# Side-chain swaps in a nanobody against a DUF3850 protein

The target is a bacterial DUF3850 domain-containing protein, and the sequence used may cover only one domain of it.

Target sequence: MKKHMLKIYPEFFEAVLSGDKPFEVRDNFRRDFQKGDQVCLIEFDPYLPLVVGPNDGQSGRSIVADISYVTGFEQKEGYVVIGLKNIRAGATT

Starting nanobody: QVQLVESGGGLVQPGGRLRLSCAASGFSSPPNEMQWYRQSPGTERELVAAIYFDNGRTDYGDSVKGRFTISRDNAKTTVYLEMNSLKPEDTATYYCSAWGDYREYWGRGTQVTVSS

Predicted structure:
């Protein structure tokens, strides 16, 4: 089982957390998403005021989910849709 | 608190070698992955190398593949970047980053300058 760490914008973060959006569309060039892997979606807001350094934009919230399905059908080359299950809040940082 | 501390940067001639280290502390468990990024003034930050802690898989940016090697200390949360055949275009601030504890963490960077 591999764990994938991904950034997600606040609007999509809320949609995933609520269960309305139990999937993600992602570039699979380097990640090699597989069914049974875990994802951690890190909330990142590019409009938060820049404070200092490369950690800017992270709210401290995260989502943890399991990948239930992976398909590249009808996607641009290198992109896949990953289905998500067991969606839950991660630890706050 | 999680801290990432880079070291090993410096001035080196073209064709030279350097070894960067990134010591990580404060993690409650090993991070999922650690990476090296670099950035020159006026450019976007680019991925140099990544290592996954679960299986040891590595990835490299196209511009450094075959010249740079990322590795880690199995006993500690420390990663290394062996840089060989250095070129002037490798001049940049090199940053260590880590994904873990539900957050991305960054070091402050170390300067590498490749010049005659």
């Amino acid at each position: 089982m591999k764990k994938h760490m991904l950034k997600i914008y606040p609007e999509f973060f809320e949609a995933v957390l609520s269960g309305d959006k139990p999937f993600e569309v992602r570039d699979n060039f380097r990640r090699d998403f597989q069914k049974g892997d875990q994802v951690c979606l890190i909330e990142f807001d590019p409009y938060l005021p820049l404070v200092v350094g490369p950690n800017d934009g992270q709210s401290g919230r995260s989502i943890v989910a399991d990948i239930s399905y992976v398909t590249g059908f009808e996607q641009k080359e290198g992109y896949v849709v990953i289905g998500l299950k067991n969606i839950r809040a991660g630890a706050t940082t | 608190q999680v801290q990432l501390v880079e070291s090993g940067g410096g001035l080196v001639q073209p064709g030279g070698r350097l070894r960067l280290s990134c010591a990580a502390s404060g993690f409650s468990s090993p991070p999922n992955e650690m990476q090296w990024y670099r950035q020159s003034p006026g450019t976007e930050r680019e991925l140099v190398a990544a290592i996954y802690f679960d299986n040891g898989r590595t990835d490299y940016g196209d511009s450094v593949k075959g010249r740079f090697t990322i590795s880690r200390d199995n006993a500690k949360t420390t990663v290394y970047l062996e840089m060989n055949s250095l070129k002037p275009e490798d001049t940049a601030t090199y940053y260590c980053s880590a994904w873990g504890d539900y957050r991305e963490y960054w070091g402050r960077g170390t300067q590498v300058t490749v010049s005659s």

The site combines strand residues of the target, including Lys2 to Lys7, Cys40 and Ile42, with loop residues such as Arg30, Arg31, Asp56 and Gln58. Numbering is sequential along each chain and follows no antibody scheme.

All structures and binding changes here come from computational prediction, not from experiments. Each design is compared with the template, the best design so far, which is initially the starting nanobody. Every swap is in the binder.

## 1. D59G and R103K

Together, D59G and R103K are predicted to be damaging. In the template, CDR2 Asp59 only grazes target Arg30, while CDR3 Arg103 lies against target Gln58 and Thr93 and hydrogen-bonds to the latter. The variant cannot be placed reliably, and either swap could be responsible.

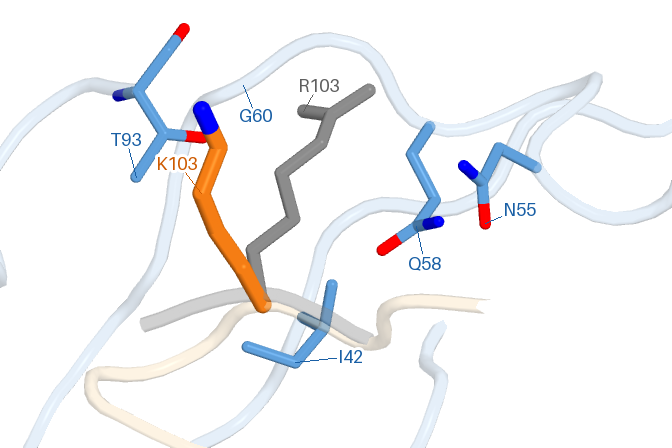
R103K overlaid on the template's pose near target Gln58 and Thr93, with the old side chain gray, the new one orange and target residues blue. Only one of the repeated predictions is pictured each time, with dashes for its possible hydrogen bonds; some don't hold up in repeat predictions, and the text doesn't count them.

## 2. D59S

D59S alone is also predicted to be damaging, leaving the binding mode uncertain. Asp59's light contact with target Arg30 explains little, although serine does remove a negative charge near that arginine.

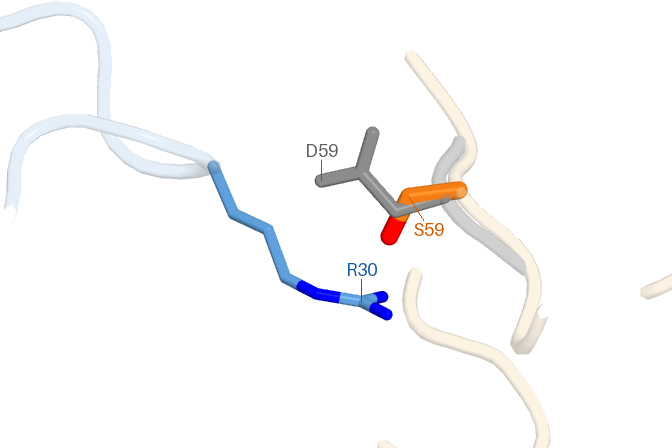
D59S overlaid on the template's pose beside target Arg30.

## 3. Y52R and R57K

The CDR2 pair Y52R and R57K has a damaging predicted effect. Tyr52 brushes target Arg30 and Arg31, and Arg57 hydrogen-bonds to the Arg30 backbone while sitting near target Lys2. No dependable complex emerges, perhaps because the pair adds positive charge opposite an already basic patch.

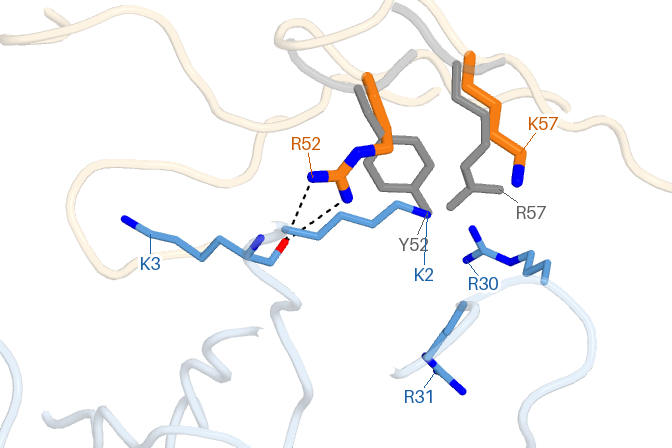
Y52R and R57K near target Lys2, Lys3, Arg30 and Arg31.

## 4. E104M

For E104M, the prediction is damaging. CDR3 Glu104 forms a salt bridge with target Lys7 and a backbone hydrogen bond with target Gln58. Methionine has similar reach but no charge, so losing the salt bridge may be why the pose becomes unreliable.

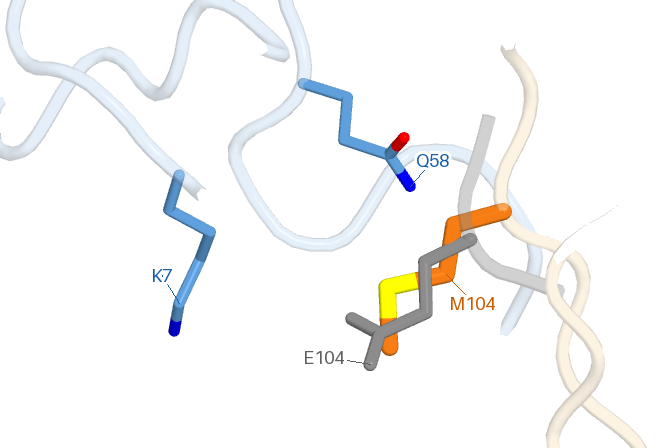
E104M beside target Lys7 and Gln58.

## 5. R57N

R57N is predicted to be tolerated, with little change either way. Asparagine removes the like-charge approach to target Lys2 but gives up the hydrogen bond to the Arg30 backbone, keeping no steady contact. Nearby, binder Asp59 gains a salt bridge with Arg30. Gains and losses may cancel, and the template is unchanged.

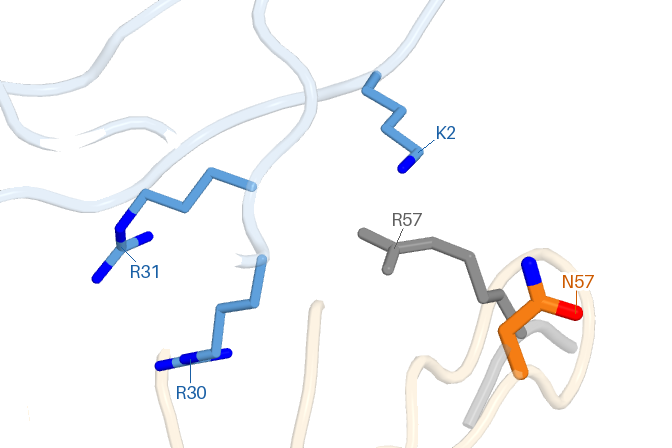
R57N near target Lys2, Arg30 and Arg31.

## 6. G100N

G100N comes out as damaging in the prediction, with no clear docking arrangement. CDR3 Gly100 only skims target Met5, so the contacts offer no explanation. The loop may need glycine's backbone freedom.

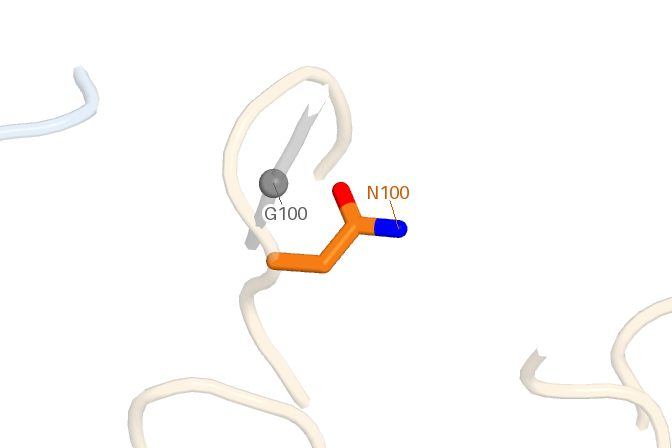
G100N, with no target residue close enough to be drawn.

## 7. R103S

R103S is predicted to be damaging. Serine is probably too short to reproduce Arg103's packing against target Gln58 and Thr93 or its hydrogen bond, and the variant's placement is uncertain.

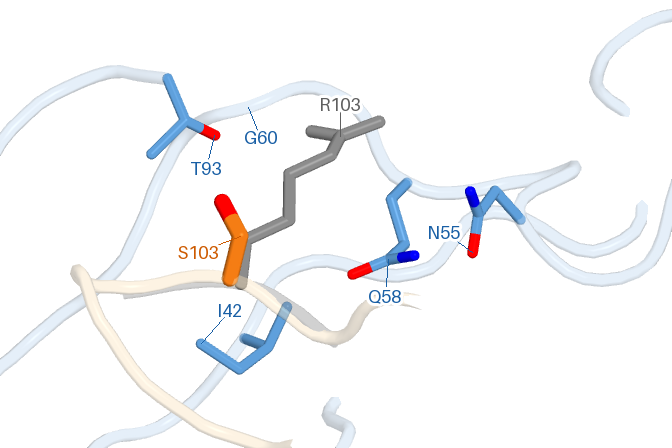
R103S overlaid on the template's pose near target Gln58, Gly60 and Thr93.

## 8. Y102D and R103K

Combining Y102D with R103K is computed to be damaging. CDR3 Tyr102 rests on target Val64, Gly90 and Ala91, a nonpolar surface that should suit aspartate poorly. With Arg103 also changed and no trustworthy pose, the two effects cannot be separated.

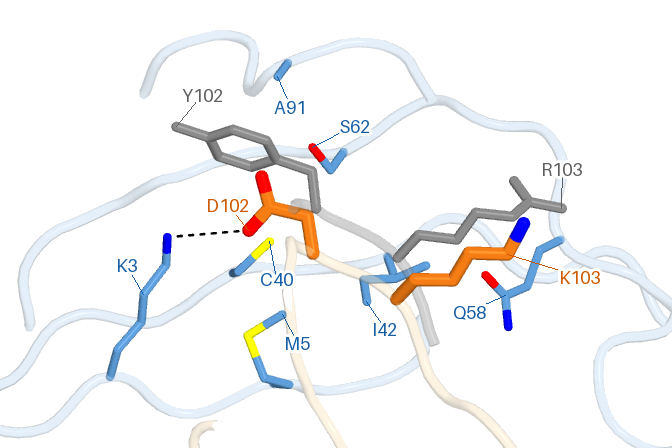
Y102D and R103K near target Cys40, Ile42, Gln58 and Ala91.

## 9. Y52V

The prediction marks Y52V as damaging, and the complex is poorly defined. Tyr52's faint contacts with target Arg30 and Arg31 would not suggest this. Its ring or hydroxyl, both missing from valine, may matter more than this pose shows.

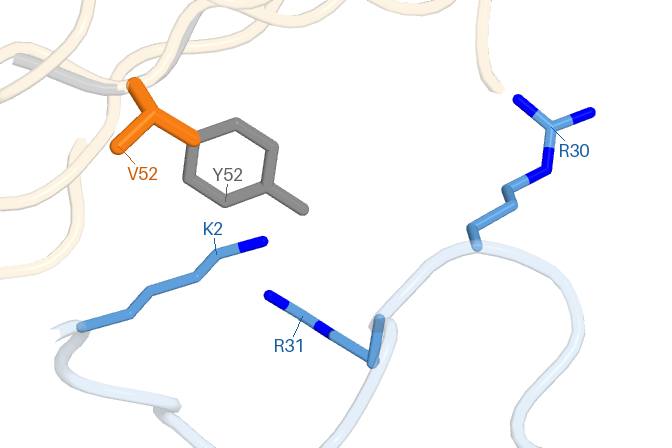
Y52V overlaid on the template's pose near target Lys2, Arg30 and Arg31.

## 10. E33D

E33D is predicted to be damaging. CDR1 Glu33 forms a salt bridge with target Arg31. Aspartate keeps the charge but is a carbon shorter, and the loss of a reliable pose suggests that reach matters.

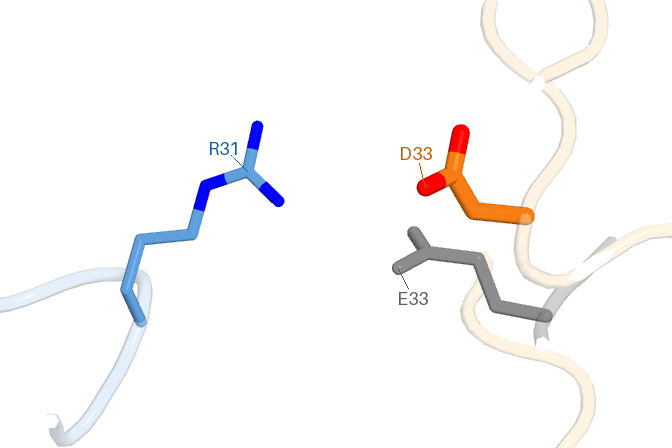
E33D beside target Arg31.

## 11. N32R

A damaging effect is predicted for N32R. CDR1 Asn32 sits against target Lys3 and Met5. Arginine brings bulk and positive charge next to that lysine, which may be why the variant finds no convincing position.

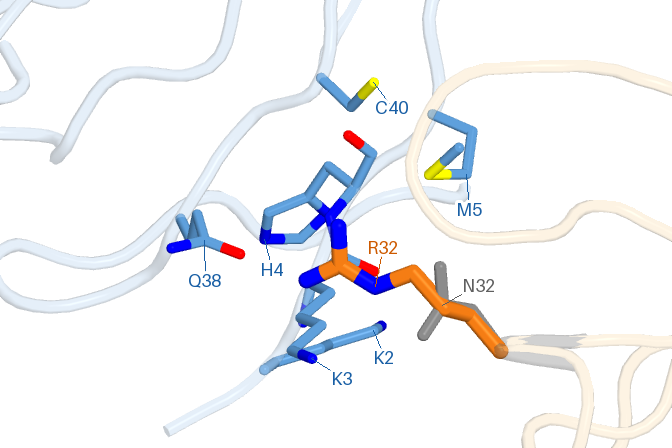
N32R overlaid on the template's pose near target Lys3, His4 and Met5.

## 12. D54F

D54F is likewise predicted to be damaging, with an unresolved binding mode. CDR2 Asp54 is in marginal contact with target Met1, Lys2 and Lys3. Phenylalanine may forfeit a loose attraction to those lysines.

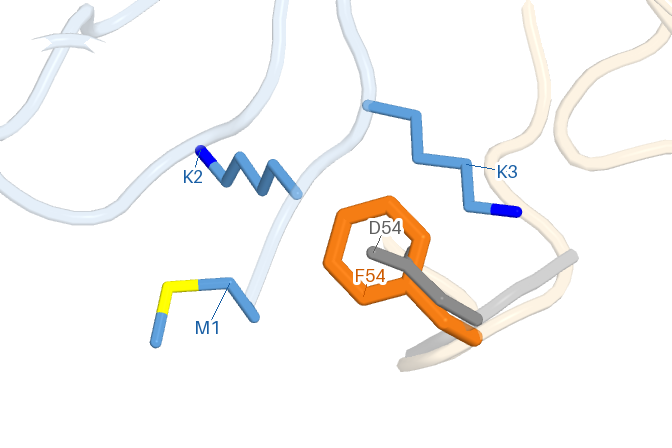
D54F near target Met1, Lys2 and Lys3.

## 13. N32G and E104R

N32G with E104R gives a damaging prediction and no dependable pose. Glycine removes the side chain that met target Lys3 and Met5, while arginine replaces target Lys7's salt-bridge partner with a like charge. The reversal fits the result for E104M, but either swap could contribute.

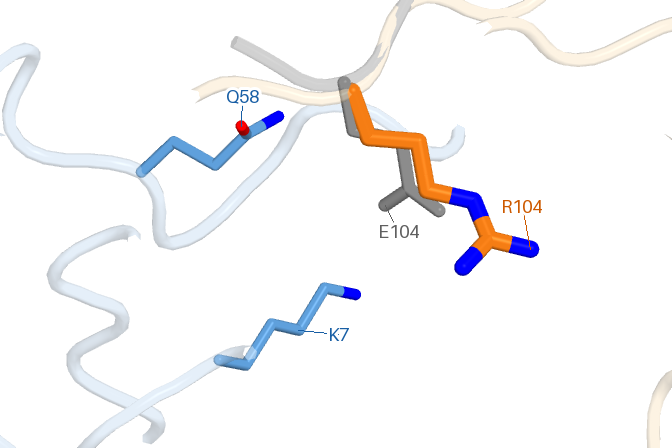
E104R overlaid on the template's pose beside target Lys7 and Gln58.

## 14. N32I and T58A

N32I and T58A together are predicted to be advantageous. Ile32 meets target Lys3 and Met5 as asparagine did, and its hydrocarbon plausibly suits methionine and the lysine's stem better. In CDR2, Thr58 had no steady contact, whereas Ala58 just reaches target Arg30.

Elsewhere, binder Ala50 settles against Arg30, and Tyr52 gains a hydrogen bond to target His4 and firmer contact with Arg31. Binder Glu33 loses its salt bridge to Arg31. Neither swap can be credited alone, and both enter the template.

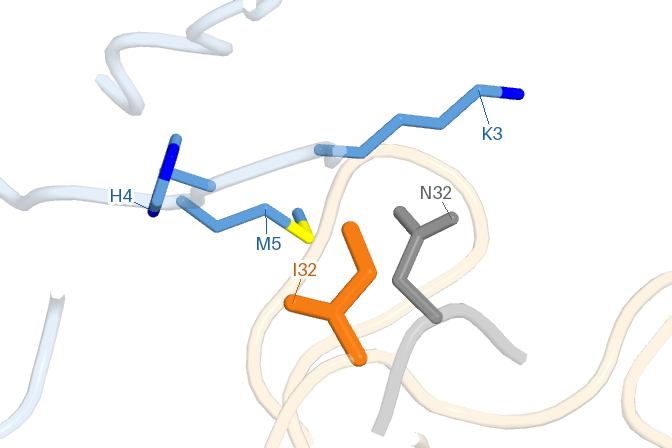
N32I beside target Lys3, His4 and Met5.

## 15. R57N

On the new template, R57N is predicted to be strongly advantageous. Arg57 here lies against target Arg30 and Asp32 and hydrogen-bonds to the Arg30 backbone. Asparagine gives up Asp32 but keeps both interactions with Arg30.

The likely benefit is holding that hydrogen bond without placing a positive charge beside Arg30. In design 5 the same swap lost the bond, which may explain why it made little difference there. Asn57 is carried forward.

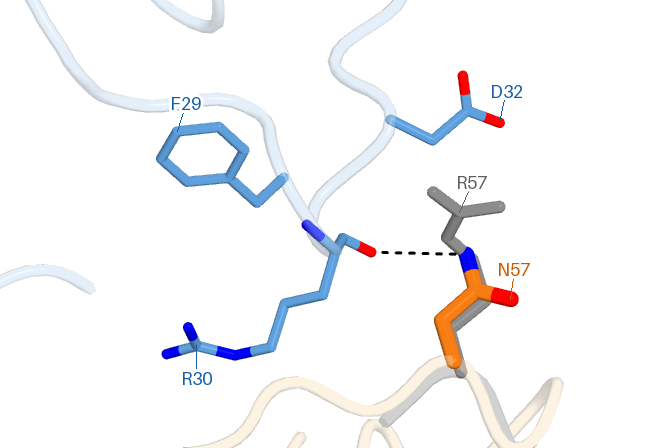
R57N near target Phe29, Arg30 and Asp32.

## 16. I32T and Y52T

The pair I32T and Y52T is predicted to be severely damaging. Thr32 still contacts target Lys3 and Met5. Tyr52 had spanned target Lys2, His4, Arg30 and Arg31 and hydrogen-bonded to His4, but Thr52 only grazes the arginines. Binder Asp59 also loses its packing against Arg30.

Binder Glu33 regains its bridge to Arg31 and Tyr102 reaches target Cys40, without making up the difference. Losing the tyrosine is the likelier cause, consistent with Y52V, though I32T may contribute. The template is kept.

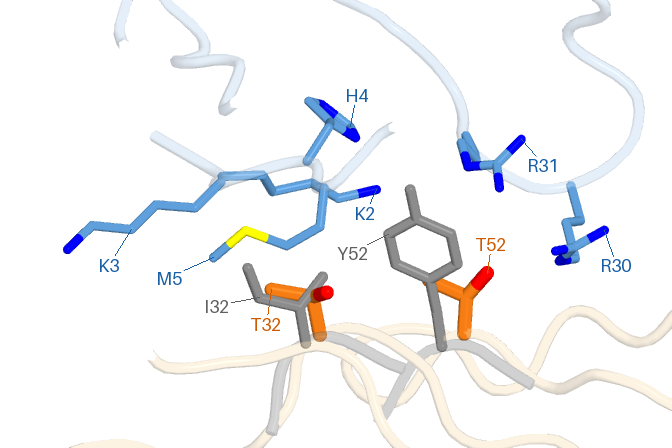
I32T and Y52T near target Lys3, His4, Met5, Arg30 and Arg31.

## 17. W99M and Y102F

The CDR3 swaps W99M and Y102F have an advantageous predicted effect. Met99 keeps tryptophan's contacts with target Met5, Leu6 and Ile42 but leaves Lys7, against which binder Glu104 now rests. Phe102 retains tyrosine's contact with target Ala91 and adds Cys40.

A flexible methionine and a ring without a hydroxyl may fit this nonpolar surface more closely, though their separate shares are unknown. Both join the template.

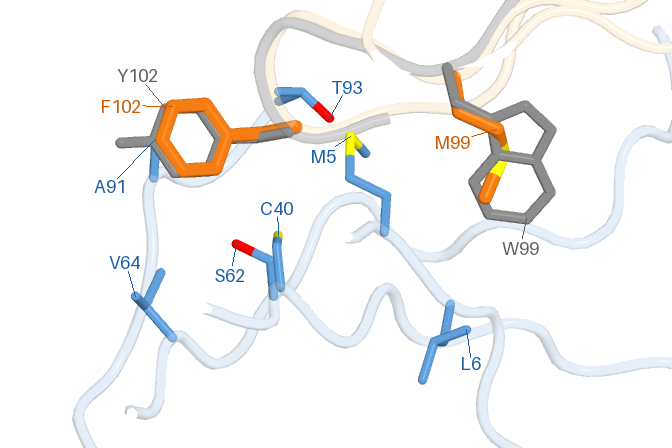
W99M and Y102F near target Met5, Leu6, Cys40 and Ala91.

## 18. R103E

R103E is predicted to be severely damaging. In this template, Arg103 forms a salt bridge with target Asp56 alongside its contacts with Gln58 and Thr93. Glutamate would face Asp56 with a like charge, a plausible reason why no reliable complex remains. The template keeps Arg103.

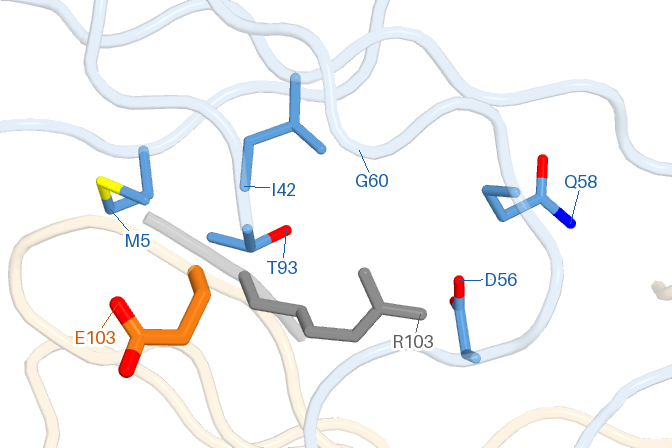
R103E near target Asp56, Gln58 and Thr93.

## The resulting nanobody

The best overall is design 17, carrying N32I, R57N, T58A, W99M and Y102F. Its modelled interface is confident, and its predicted binding is far better than that of the starting nanobody.

Final sequence: QVQLVESGGGLVQPGGRLRLSCAASGFSSPPIEMQWYRQSPGTERELVAAIYFDNGNADYGDSVKGRFTISRDNAKTTVYLEMNSLKPEDTATYYCSAMGDFREYWGRGTQVTVSS

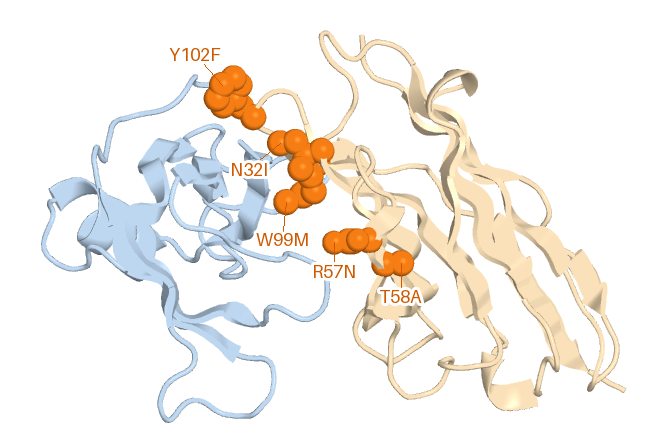
The final complex, with the target pale blue, the binder pale orange and side chains that differ from the start shown as orange spheres.

## What this target wants

The predictions favor nonpolar side chains over the target's strands: binder Ile32 against Lys3, His4 and Met5, Met99 against Met5, Leu6 and Ile42, and Phe102 against Cys40 and Ala91. Each of these arrived as part of a pair, so its individual value is inferred.

Around target Arg30, they favor the binder's aromatic Tyr52, which also hydrogen-bonds to target His4, and a neutral Asn57 that bonds to the Arg30 backbone. Binder Ala50 and Asp59 add packing, although Asp59 sits close to the like charge of target Asp27.

Long, complementary charges complete the predicted interface: binder Glu33 now pairs with target Arg30, Glu104 with Lys7, and Arg103 with Asp56. The predictions argue against shortening, neutralizing or reversing these charged side chains, shrinking Tyr52, or adding positive charge near the target's basic residues. They also favor keeping binder Asp54, Asp59 and Gly100, whose initial contacts were faint but whose tested replacements were all damaging.